Side-chain changes in an antibody Fv designed against an actinomycete S1 motif protein

The target, an S1 motif domain-containing protein from Actinomycetes or possibly one domain of it, had the sequence: MSWTEFENTHTVGDIIEGVVAGTVPFGSWVEYLGVTGLVYQRQLPVGTTVSVRITNIDQDRQRFSLQEL

The starting antibody Fv had the sequence: VH: EVQLVESGGGLVQPGGSLRLSCAASGFTIRDYIIHWVRQAPGQGLEWVAYITPFNGGASYADSVKGRFTISADTSKNTAYLQMNSLRAEDTAVYYCARTDPDSILFSFQHVLDYWGQGTLVTVSS VL: DIQMTQSPSSLSASVGDRVTITCRASQSISNDLAWYQQKPGKAPKLLIYSTSTLQSGVPSRFSGSRSGTDFTLTISSLQPEDFATYYCQQTGFPTGEITFGQGTKVEIK

Predicted starting complex, target first:
């Protein structure tokens, strides 16, 4: 999925299912259909599927943040 | 009033150890990112490490990996830098600083909005 | 691995002069740049974040701008209290490490 497709089909509050792709000290990268978002403050097990809510979409940086359900 | 106060600096021999403290007031460190940044005499700023006190996650500059450990005690609203195997090149003023969690939520930025006044570490024979 | 290169390394100027300091990123960093002021014997102080946003309490004579990977801090009318060293910082994540420019010392006659 391109960023343009993601931006046009999703909004803050949407719930998506993504796969944990990696971690950093301040959170986890979650991959969703070729786009990647950040779950802040949670170091989730890599390779697991998680249900997450979109909490912010940054159009200029083509990034989005997530909250685990 | 937001304040960060460093303490624990002093004179130490090469190979020695020292523990710095960063006491915070006016905010709760649990949700912030706390950094250590150092400045050798007459030199520029060098980032050392950060911690996310909520989960204990930490990151280190390559120059200090394996020798320094950052930690936090949220019940005391204080962050720490344990420095081991000290070298002459570790001589510097050590500052603590913070990053607001909202800055992280907007694309993972480490803006250092408040700084302490620093504590001097001298590593010399 | 993003390097931040400041220029000049030092300058002298008179009160009332317009002063510009540049910081070049080794690759694109969007608007992820902050400026700090450090007076002798003091901690650094945040002036500007996100390229051009003034921190609360910073005088309006300070401004920031960007052209590509070149970032500029401008002091529109230099005051005696602006004697300091100025640092830029790449604030984004991609490097894994936080990096600063080497600093620009501003001296007032």
């Amino acid at each position: 999925m391109s960023w343009t497709e993601f931006e046009n089909t999703h909004t803050v509050g949407d719930i998506i299912e993504g796969v944990v792709a990696g971690t950093v000290p301040f959170g986890s990268w979650v991959e969703y259909l070729g786009v990647t978002g950040l779950v802040y403050q949670r170091q989730l097990p890599v390779g697991t599927t998680v249900s997450v809510r979109i909490t912010n979409i940054d159009q200029d940086r083509q990034r989005f943040s997530l909250q685990e359900l | 009033e937001v304040q960060l106060v460093e303490s624990g600096g002093g004179l130490v021999q090469p190979g020695g150890s020292l523990r710095l403290s960063c006491a915070a007031s006016g905010f709760t460190i649990r949700d912030y990112i706390i950094h250590w940044v150092r400045q050798a005499p007459g030199q520029g700023l060098e980032w050392v490490a950060y911690i996310t006190p909520f989960n204990g996650g930490a990151s280190y500059a390559d120059s200090v990996k394996g020798r320094f450990t950052i930690s936090a005690d949220t019940s005391k609203n204080t962050a720490y830098l344990q420095m081991n195997s000290l070298r002459a090149e570790d001589t510097a003023v050590y500052y603590c600083a913070r990053t607001d969690p909202d800055s992280i939520l907007f694309s993972f930025q480490h803006v250092l909005d408040y700084w302490g006044q620093g504590t001097l570490v001298t590593v010399s024979s | 691995d993003i390097q931040m290169t400041q220029s000049p390394s030092s300058l002298s100027a008179s009160v009332g002069d317009r002063v510009t300091i540049t910081c070049r990123a080794s690759q694109s960093i969007s608007n992820d740049l902050a400026w700090y002021q450090q007076k002798p014997g003091k901690a650094p102080k945040l002036l500007i974040y996100s390229t051009s946003t003034l921190q609360s309490g910073v005088p309006s004579r300070f401004s920031g701008s960007r052209s590509g990977t070149d970032f500029t801090l401008t002091i529109s009318s230099l005051q005696p209290e602006d004697f300091a060293t100025y640092y830029c910082q790449q604030t984004g994540f991609p490097t894994g490490e936080i990096t600063f420019g080497q600093g620009t010392k501003v001296e007032i006659k």

The site combined strands and loops of the target. It offered nonpolar and aromatic side chains (Val24, Pro25, Phe26, Trp29, Leu38, Tyr40, Phe64), neutral polar ones (Gln41, Gln43, Asn56, Ser65) and charged ones (Asp58, Asp60, Arg61, Arg63). All structures and changes in binding described here were predicted by computer, and none was measured. Binder residues are marked VH or VL and numbered sequentially along each chain. Each trial was built on, and compared with, the best design so far, called the incumbent. The first incumbent was the starting Fv, which could not be placed reliably on the target.

Trial 1 combined VH F106L and S107P in CDR-H3, and ranked lower than the incumbent. Leucine replaced an aromatic ring with a smaller branched group, while proline removed a hydroxyl and a backbone NH and restricted the loop. With no dependable binding mode for either design, the loss could not be traced to a contact or to one change.

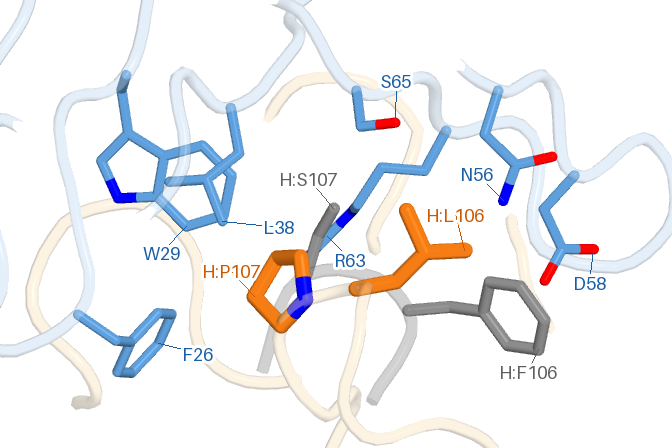
VH F106L and S107P near target Trp29, Asn56, Arg63 and Ser65, with the old binder laid onto the new pose, old side chains in gray, new ones in orange and target residues in blue. Each close-up shows one of several predicted models, with close polar atoms joined by dashes; the text counts only contacts that most of the models share.

In trial 2, VH F54K in CDR-H2 and VH F108V in CDR-H3 were together computed to be unfavorable. One phenylalanine became a flexible cation and the other a small branched hydrophobe. The placement remained uncertain, so contacts offered no explanation.

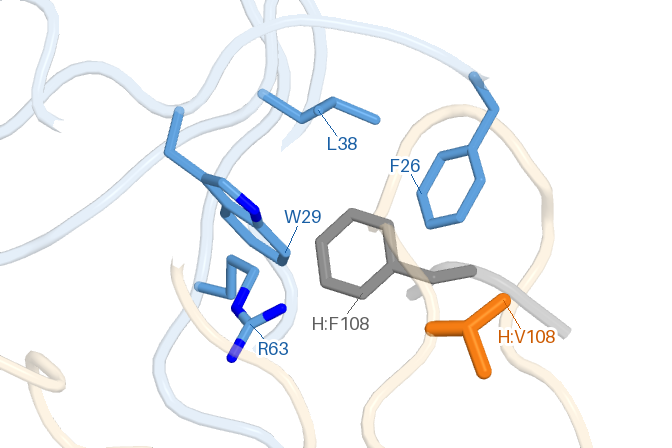
VH F108V with target Phe26, Trp29, Leu38 and Arg63.

Trial 3, VH N55Y in CDR-H2, was expected to hurt. A small amide gave way to a bulky phenol. Asparagine often suits tight turns, which may have mattered, but no trustworthy complex was available to support that reading.

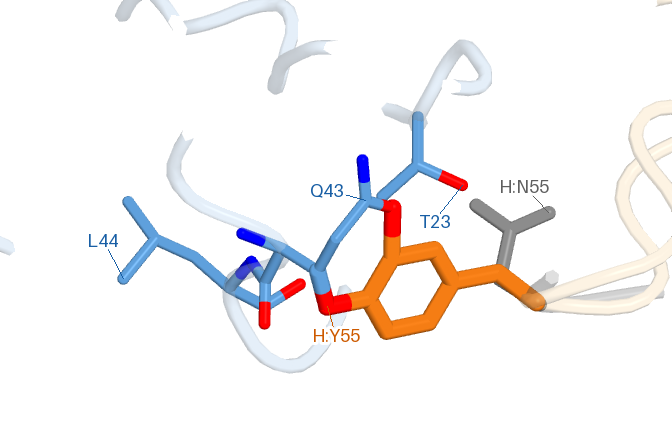
VH N55Y near target Thr23, Gln43 and Leu44, with the old binder laid onto the new pose.

The CDR-H2 pair VH Y50W and S59N ranked lower in trial 4. Both changes enlarged a side chain, from phenol to indole and from hydroxyl to amide. The Fv still lacked a settled orientation, and their effects could not be separated.

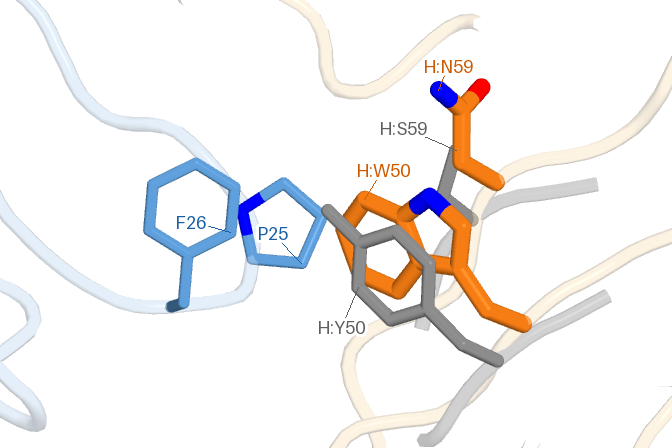
VH Y50W and S59N with target Pro25 and Phe26.

Trial 5 made VL D32Y in CDR-L1, which was computed to be unfavorable. Exchanging a carboxylate for a neutral ring could be costly at a site bearing arginines, although the structures were too uncertain to identify a lost partner.

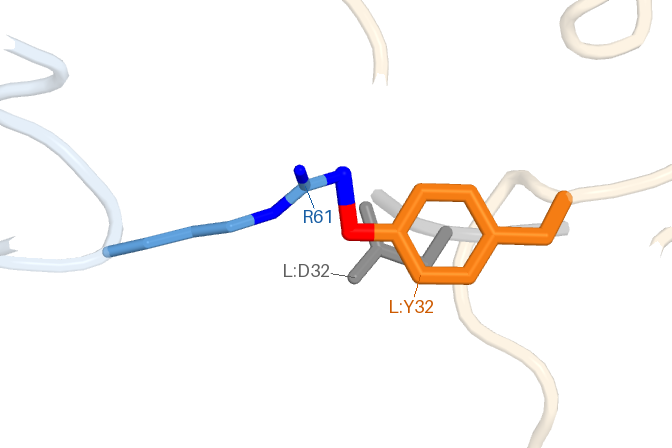
VL D32Y with target Arg61.

In trial 6, VH F108Q in CDR-H3 ranked about level with the incumbent. A polar amide in place of the phenyl ring left the binding mode unresolved, and the starting design was retained.

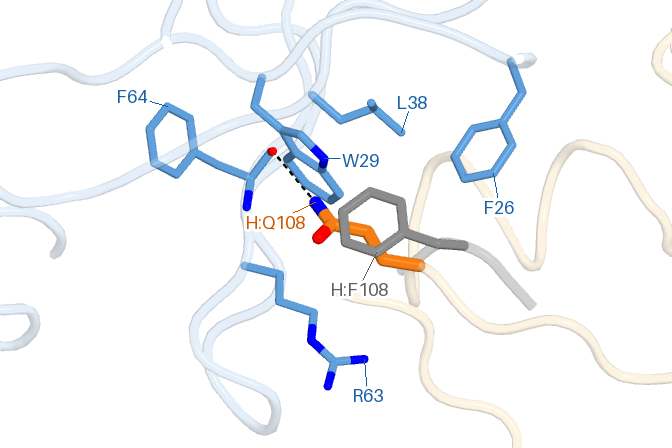
VH F108Q with target Trp29, Leu38, Arg63 and Phe64.

Trial 7 paired VH F108Q with VL N31S in CDR-L1, and ranked higher. The Fv now adopted a well-defined position. VH Gln108 lay against target Trp29, Leu38 and Arg63 and hydrogen-bonded to the backbone of Phe64, which a phenylalanine side chain cannot do. VL Ser31 made no consistent contact with the target, yet the glutamine alone had brought no gain. The serine may therefore have acted indirectly, perhaps through the shape of its loop, though it was never tested by itself. Both changes were carried forward.

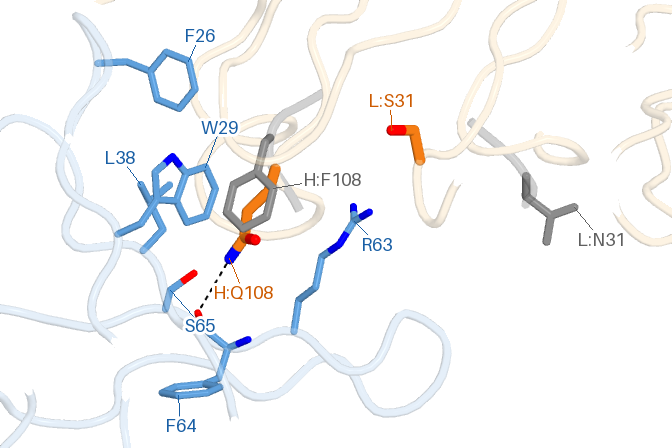
VH F108Q and VL N31S with target Trp29, Leu38, Arg63 and Phe64.

Trial 8, VH Q109E in CDR-H3, was expected to help. The glutamine had no persistent partner, whereas glutamate, nearly identical in shape, formed a salt bridge with target Arg61. Charge complementarity was thus the likely reason. VH Asn55 also gained a hydrogen bond to the backbone of target Gln41, and this variant became the incumbent.

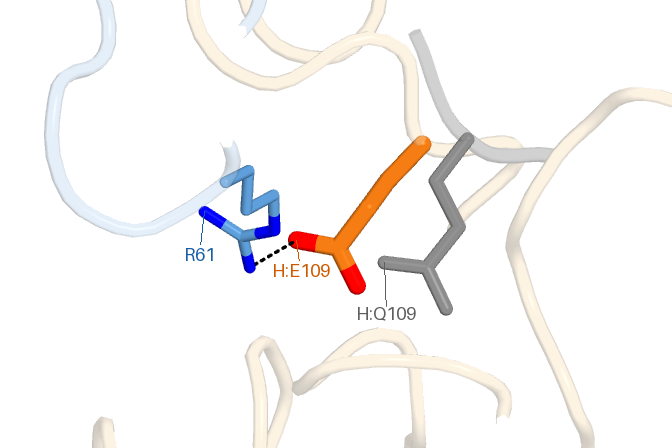
VH Q109E with target Arg61.

In trial 9, VL D32F was computed to be strongly unfavorable. In the incumbent, this CDR-L1 aspartate formed salt bridges with target Arg61 and Arg63. Phenylalanine could not balance their charge, which probably explained why the complex was no longer predicted with confidence. The result agreed with that for tyrosine at the same position.

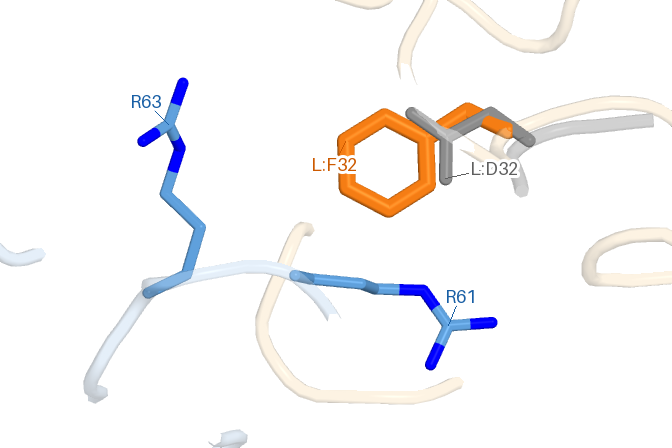
VL D32F with target Arg61 and Arg63.

Trial 10 applied VH N55Y to the current incumbent, and ranked far lower. The asparagine had hydrogen-bonded to the target backbone at Pro25 and Gln41. Tyrosine instead rested against target Gln41 and Arg42, and a hydrogen bond from the backbone of VH Asp31 to target Tyr40 also disappeared. Ring packing seemed a poor substitute for a short amide able to meet exposed backbone.

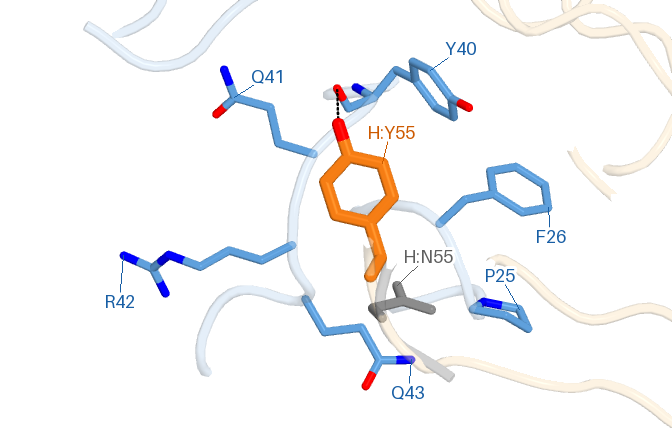
VH N55Y with target Pro25, Tyr40, Gln41 and Arg42.

VH I33Y in CDR-H1, the change in trial 11, was expected to hurt considerably. The isoleucine had made nonpolar contact with target Phe26, and the variant had no reliable placement. A longer, rigid phenol may not have fitted the space beside that ring.

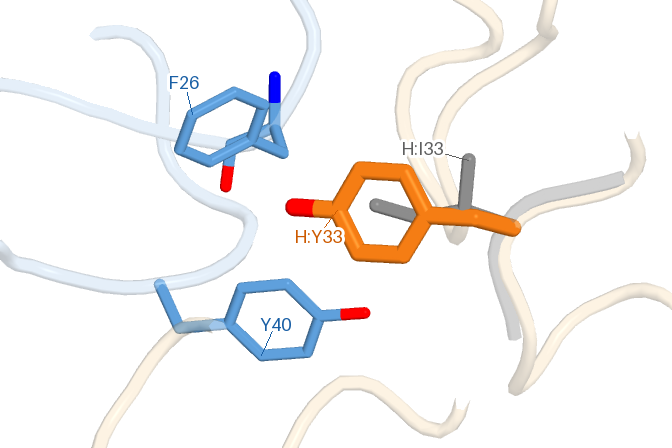
VH I33Y near target Phe26 and Tyr40, with the variant laid onto the earlier design's pose.

Trial 12 introduced VH L105H in CDR-H3 and ranked far below the incumbent. Histidine preserved the leucine's packing against target Tyr40, but not its backbone hydrogen bond to target Ser65. VH Asn55 lost its bond to target Gln41, VL Phe93 exchanged target Phe26 for Arg63, and VL Asp32 added packing against target Arg61. The flat, polar imidazole may have seated the loop differently, disturbing the backbone pairing.

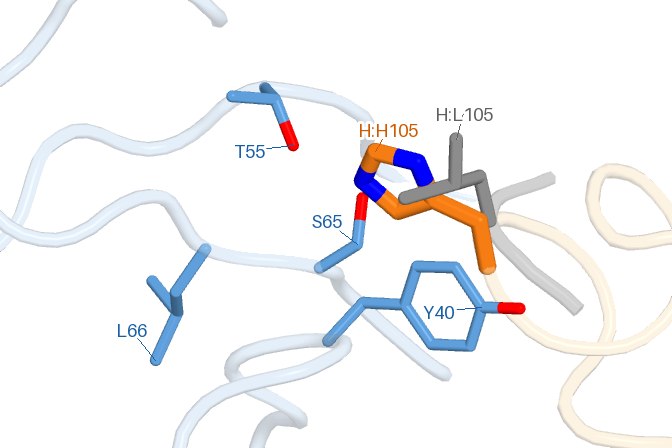
VH L105H with target Tyr40, Thr55, Ser65 and Leu66.

In trial 13, VH E109D together with VL F93L in CDR-L3 was computed to be highly unfavorable. The glutamate had paired with target Arg61, and the phenylalanine had lain against target Phe26 and Trp29. Aspartate kept the charge with less reach, and leucine kept hydrophobicity without the aromatic face. The binding mode became uncertain, and either change or both could have been responsible.

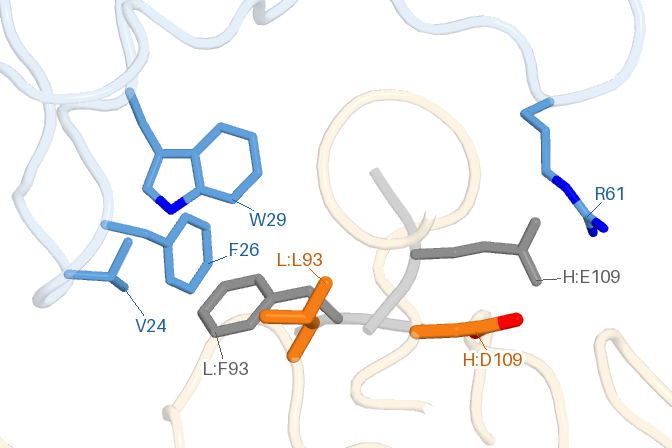
VH E109D and VL F93L with target Val24, Phe26, Trp29 and Arg61.

Trial 14, VL D32N, ranked far lower. Asparagine closely matches aspartate in size and can still form hydrogen bonds, but it cannot reproduce the salt bridges to target Arg61 and Arg63. Even this modest change left the Fv without a clear position, suggesting that lost charge, and not merely added bulk, underlay the earlier results here.

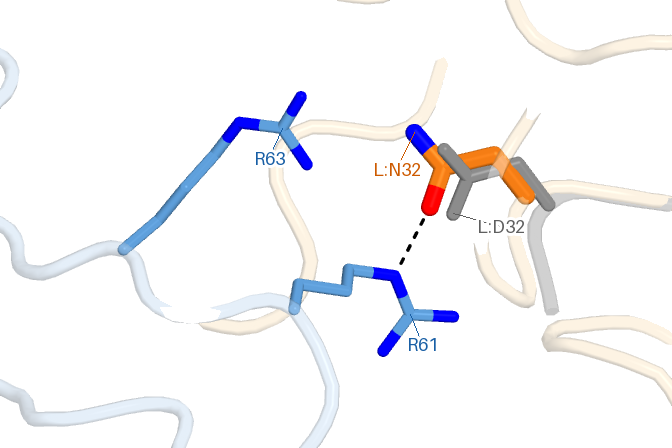
VL D32N with target Arg61 and Arg63.

In trial 15, VH T52F in CDR-H2 was expected to hurt greatly. Threonine had packed against target Pro25 and Phe26 while hydrogen-bonding to the Pro25 backbone. Phenylalanine extended the packing to target Tyr40 and Gln41 but gave up that bond. The salt bridge from VH Glu109 to target Arg61 was lost too, as were the contacts of VH Asp31 with target Tyr40 and of VL Phe93 with target Phe26. VL Phe93 and the backbone of VL Ser30 newly engaged target Arg63. Such widespread effects suggested that the ring had shifted the whole Fv.

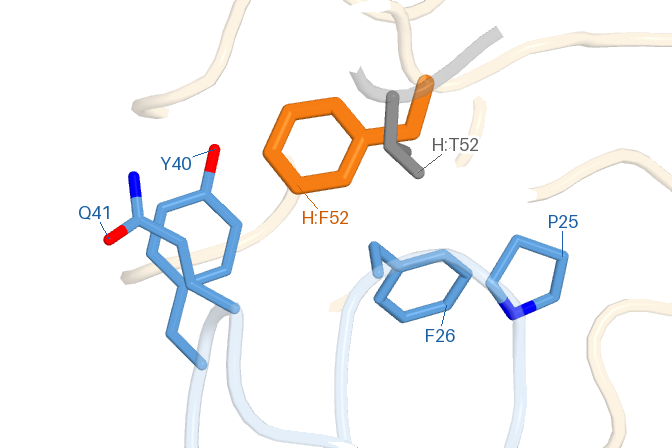
VH T52F with target Pro25, Phe26, Tyr40 and Gln41.

Trial 16 made VH G57I, also in CDR-H2, and was computed to be strongly favorable. Glycine had only grazed target Pro25, whereas isoleucine packed against both Pro25 and Gln43, apparently filling unused space. The backbone of VL Pro94 gained a hydrogen bond to target Trp29, VL Phe93 traded target Phe26 for Arg63, and VH Asn55 lost its bond to target Gln41. These last shifts had also accompanied VH L105H, so they evidently did not decide the outcome by themselves. The change was kept.

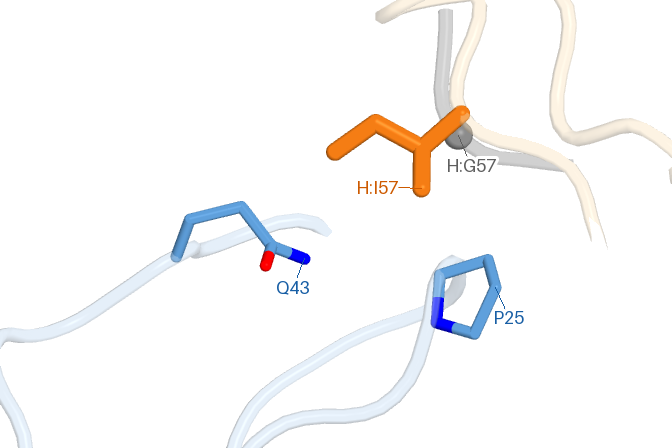
VH G57I with target Pro25 and Gln43.

Trial 17 combined VH I104Y in CDR-H3 with VL D32E, and ranked far lower. The isoleucine had contacted target Phe26 and Tyr40, and the aspartate had bridged target Arg61 and Arg63. Tyrosine may have crowded the aromatic rings, or glutamate may have carried its charge too far. The variant could not be placed reliably, and neither change was tested alone.

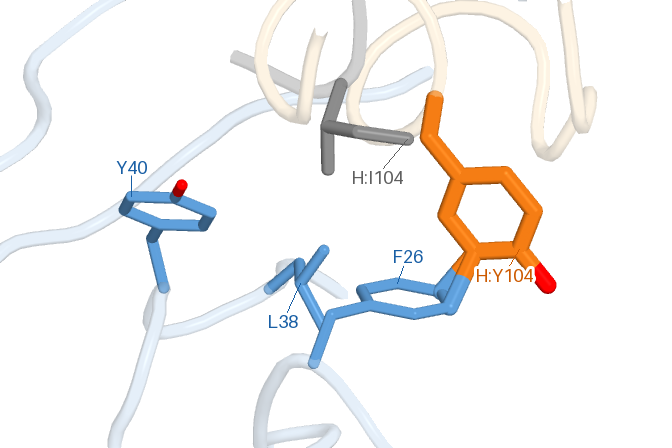
VH I104Y with target Phe26, Leu38 and Tyr40.

The best design overall came from trial 16 and carried VH G57I, F108Q and Q109E with VL N31S. It ranked far higher than the start, and its interface was predicted with confidence.

Its sequence was: VH: EVQLVESGGGLVQPGGSLRLSCAASGFTIRDYIIHWVRQAPGQGLEWVAYITPFNGIASYADSVKGRFTISADTSKNTAYLQMNSLRAEDTAVYYCARTDPDSILFSQEHVLDYWGQGTLVTVSS VL: DIQMTQSPSSLSASVGDRVTITCRASQSISSDLAWYQQKPGKAPKLLIYSTSTLQSGVPSRFSGSRSGTDFTLTISSLQPEDFATYYCQQTGFPTGEITFGQGTKVEIK

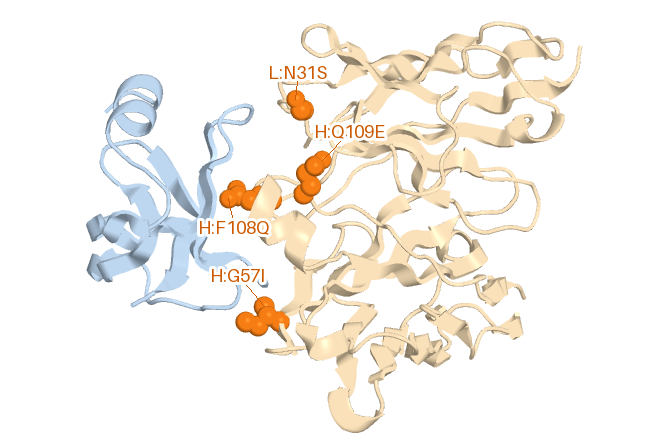
The whole final complex, with the target in pale blue, the binder in pale orange and side chains that differ from the start as orange spheres.

Taken together, the predictions favored acidic residues opposite target Arg61 and Arg63, namely aspartate at VL 32 and glutamate at VH 109. Over target Phe26 and Tyr40 they favored aliphatic side chains, as in VH Ile33, VH Leu105 and, less certainly, VH Ile104. Around target Pro25 they favored small hydrogen-bonding residues at VH 52 and 55, with a branched hydrophobe at VH 57. VH Gln108, favored only alongside VL Ser31, reached the target backbone at Phe64 and shared target Trp29 with VL Phe93 and Pro94. The backbone of VH 105 to 107 further tied the modelled CDR-H3 to target Ser65, Asn56 and Arg63.

The predictions disfavored neutralizing VL Asp32, putting histidine at VH 105, and introducing aromatic rings at VH 33, 52 or 55. Added bulk was expected to help where a glycine left room, and to hurt where it displaced a side chain already hydrogen-bonded to the target's backbone.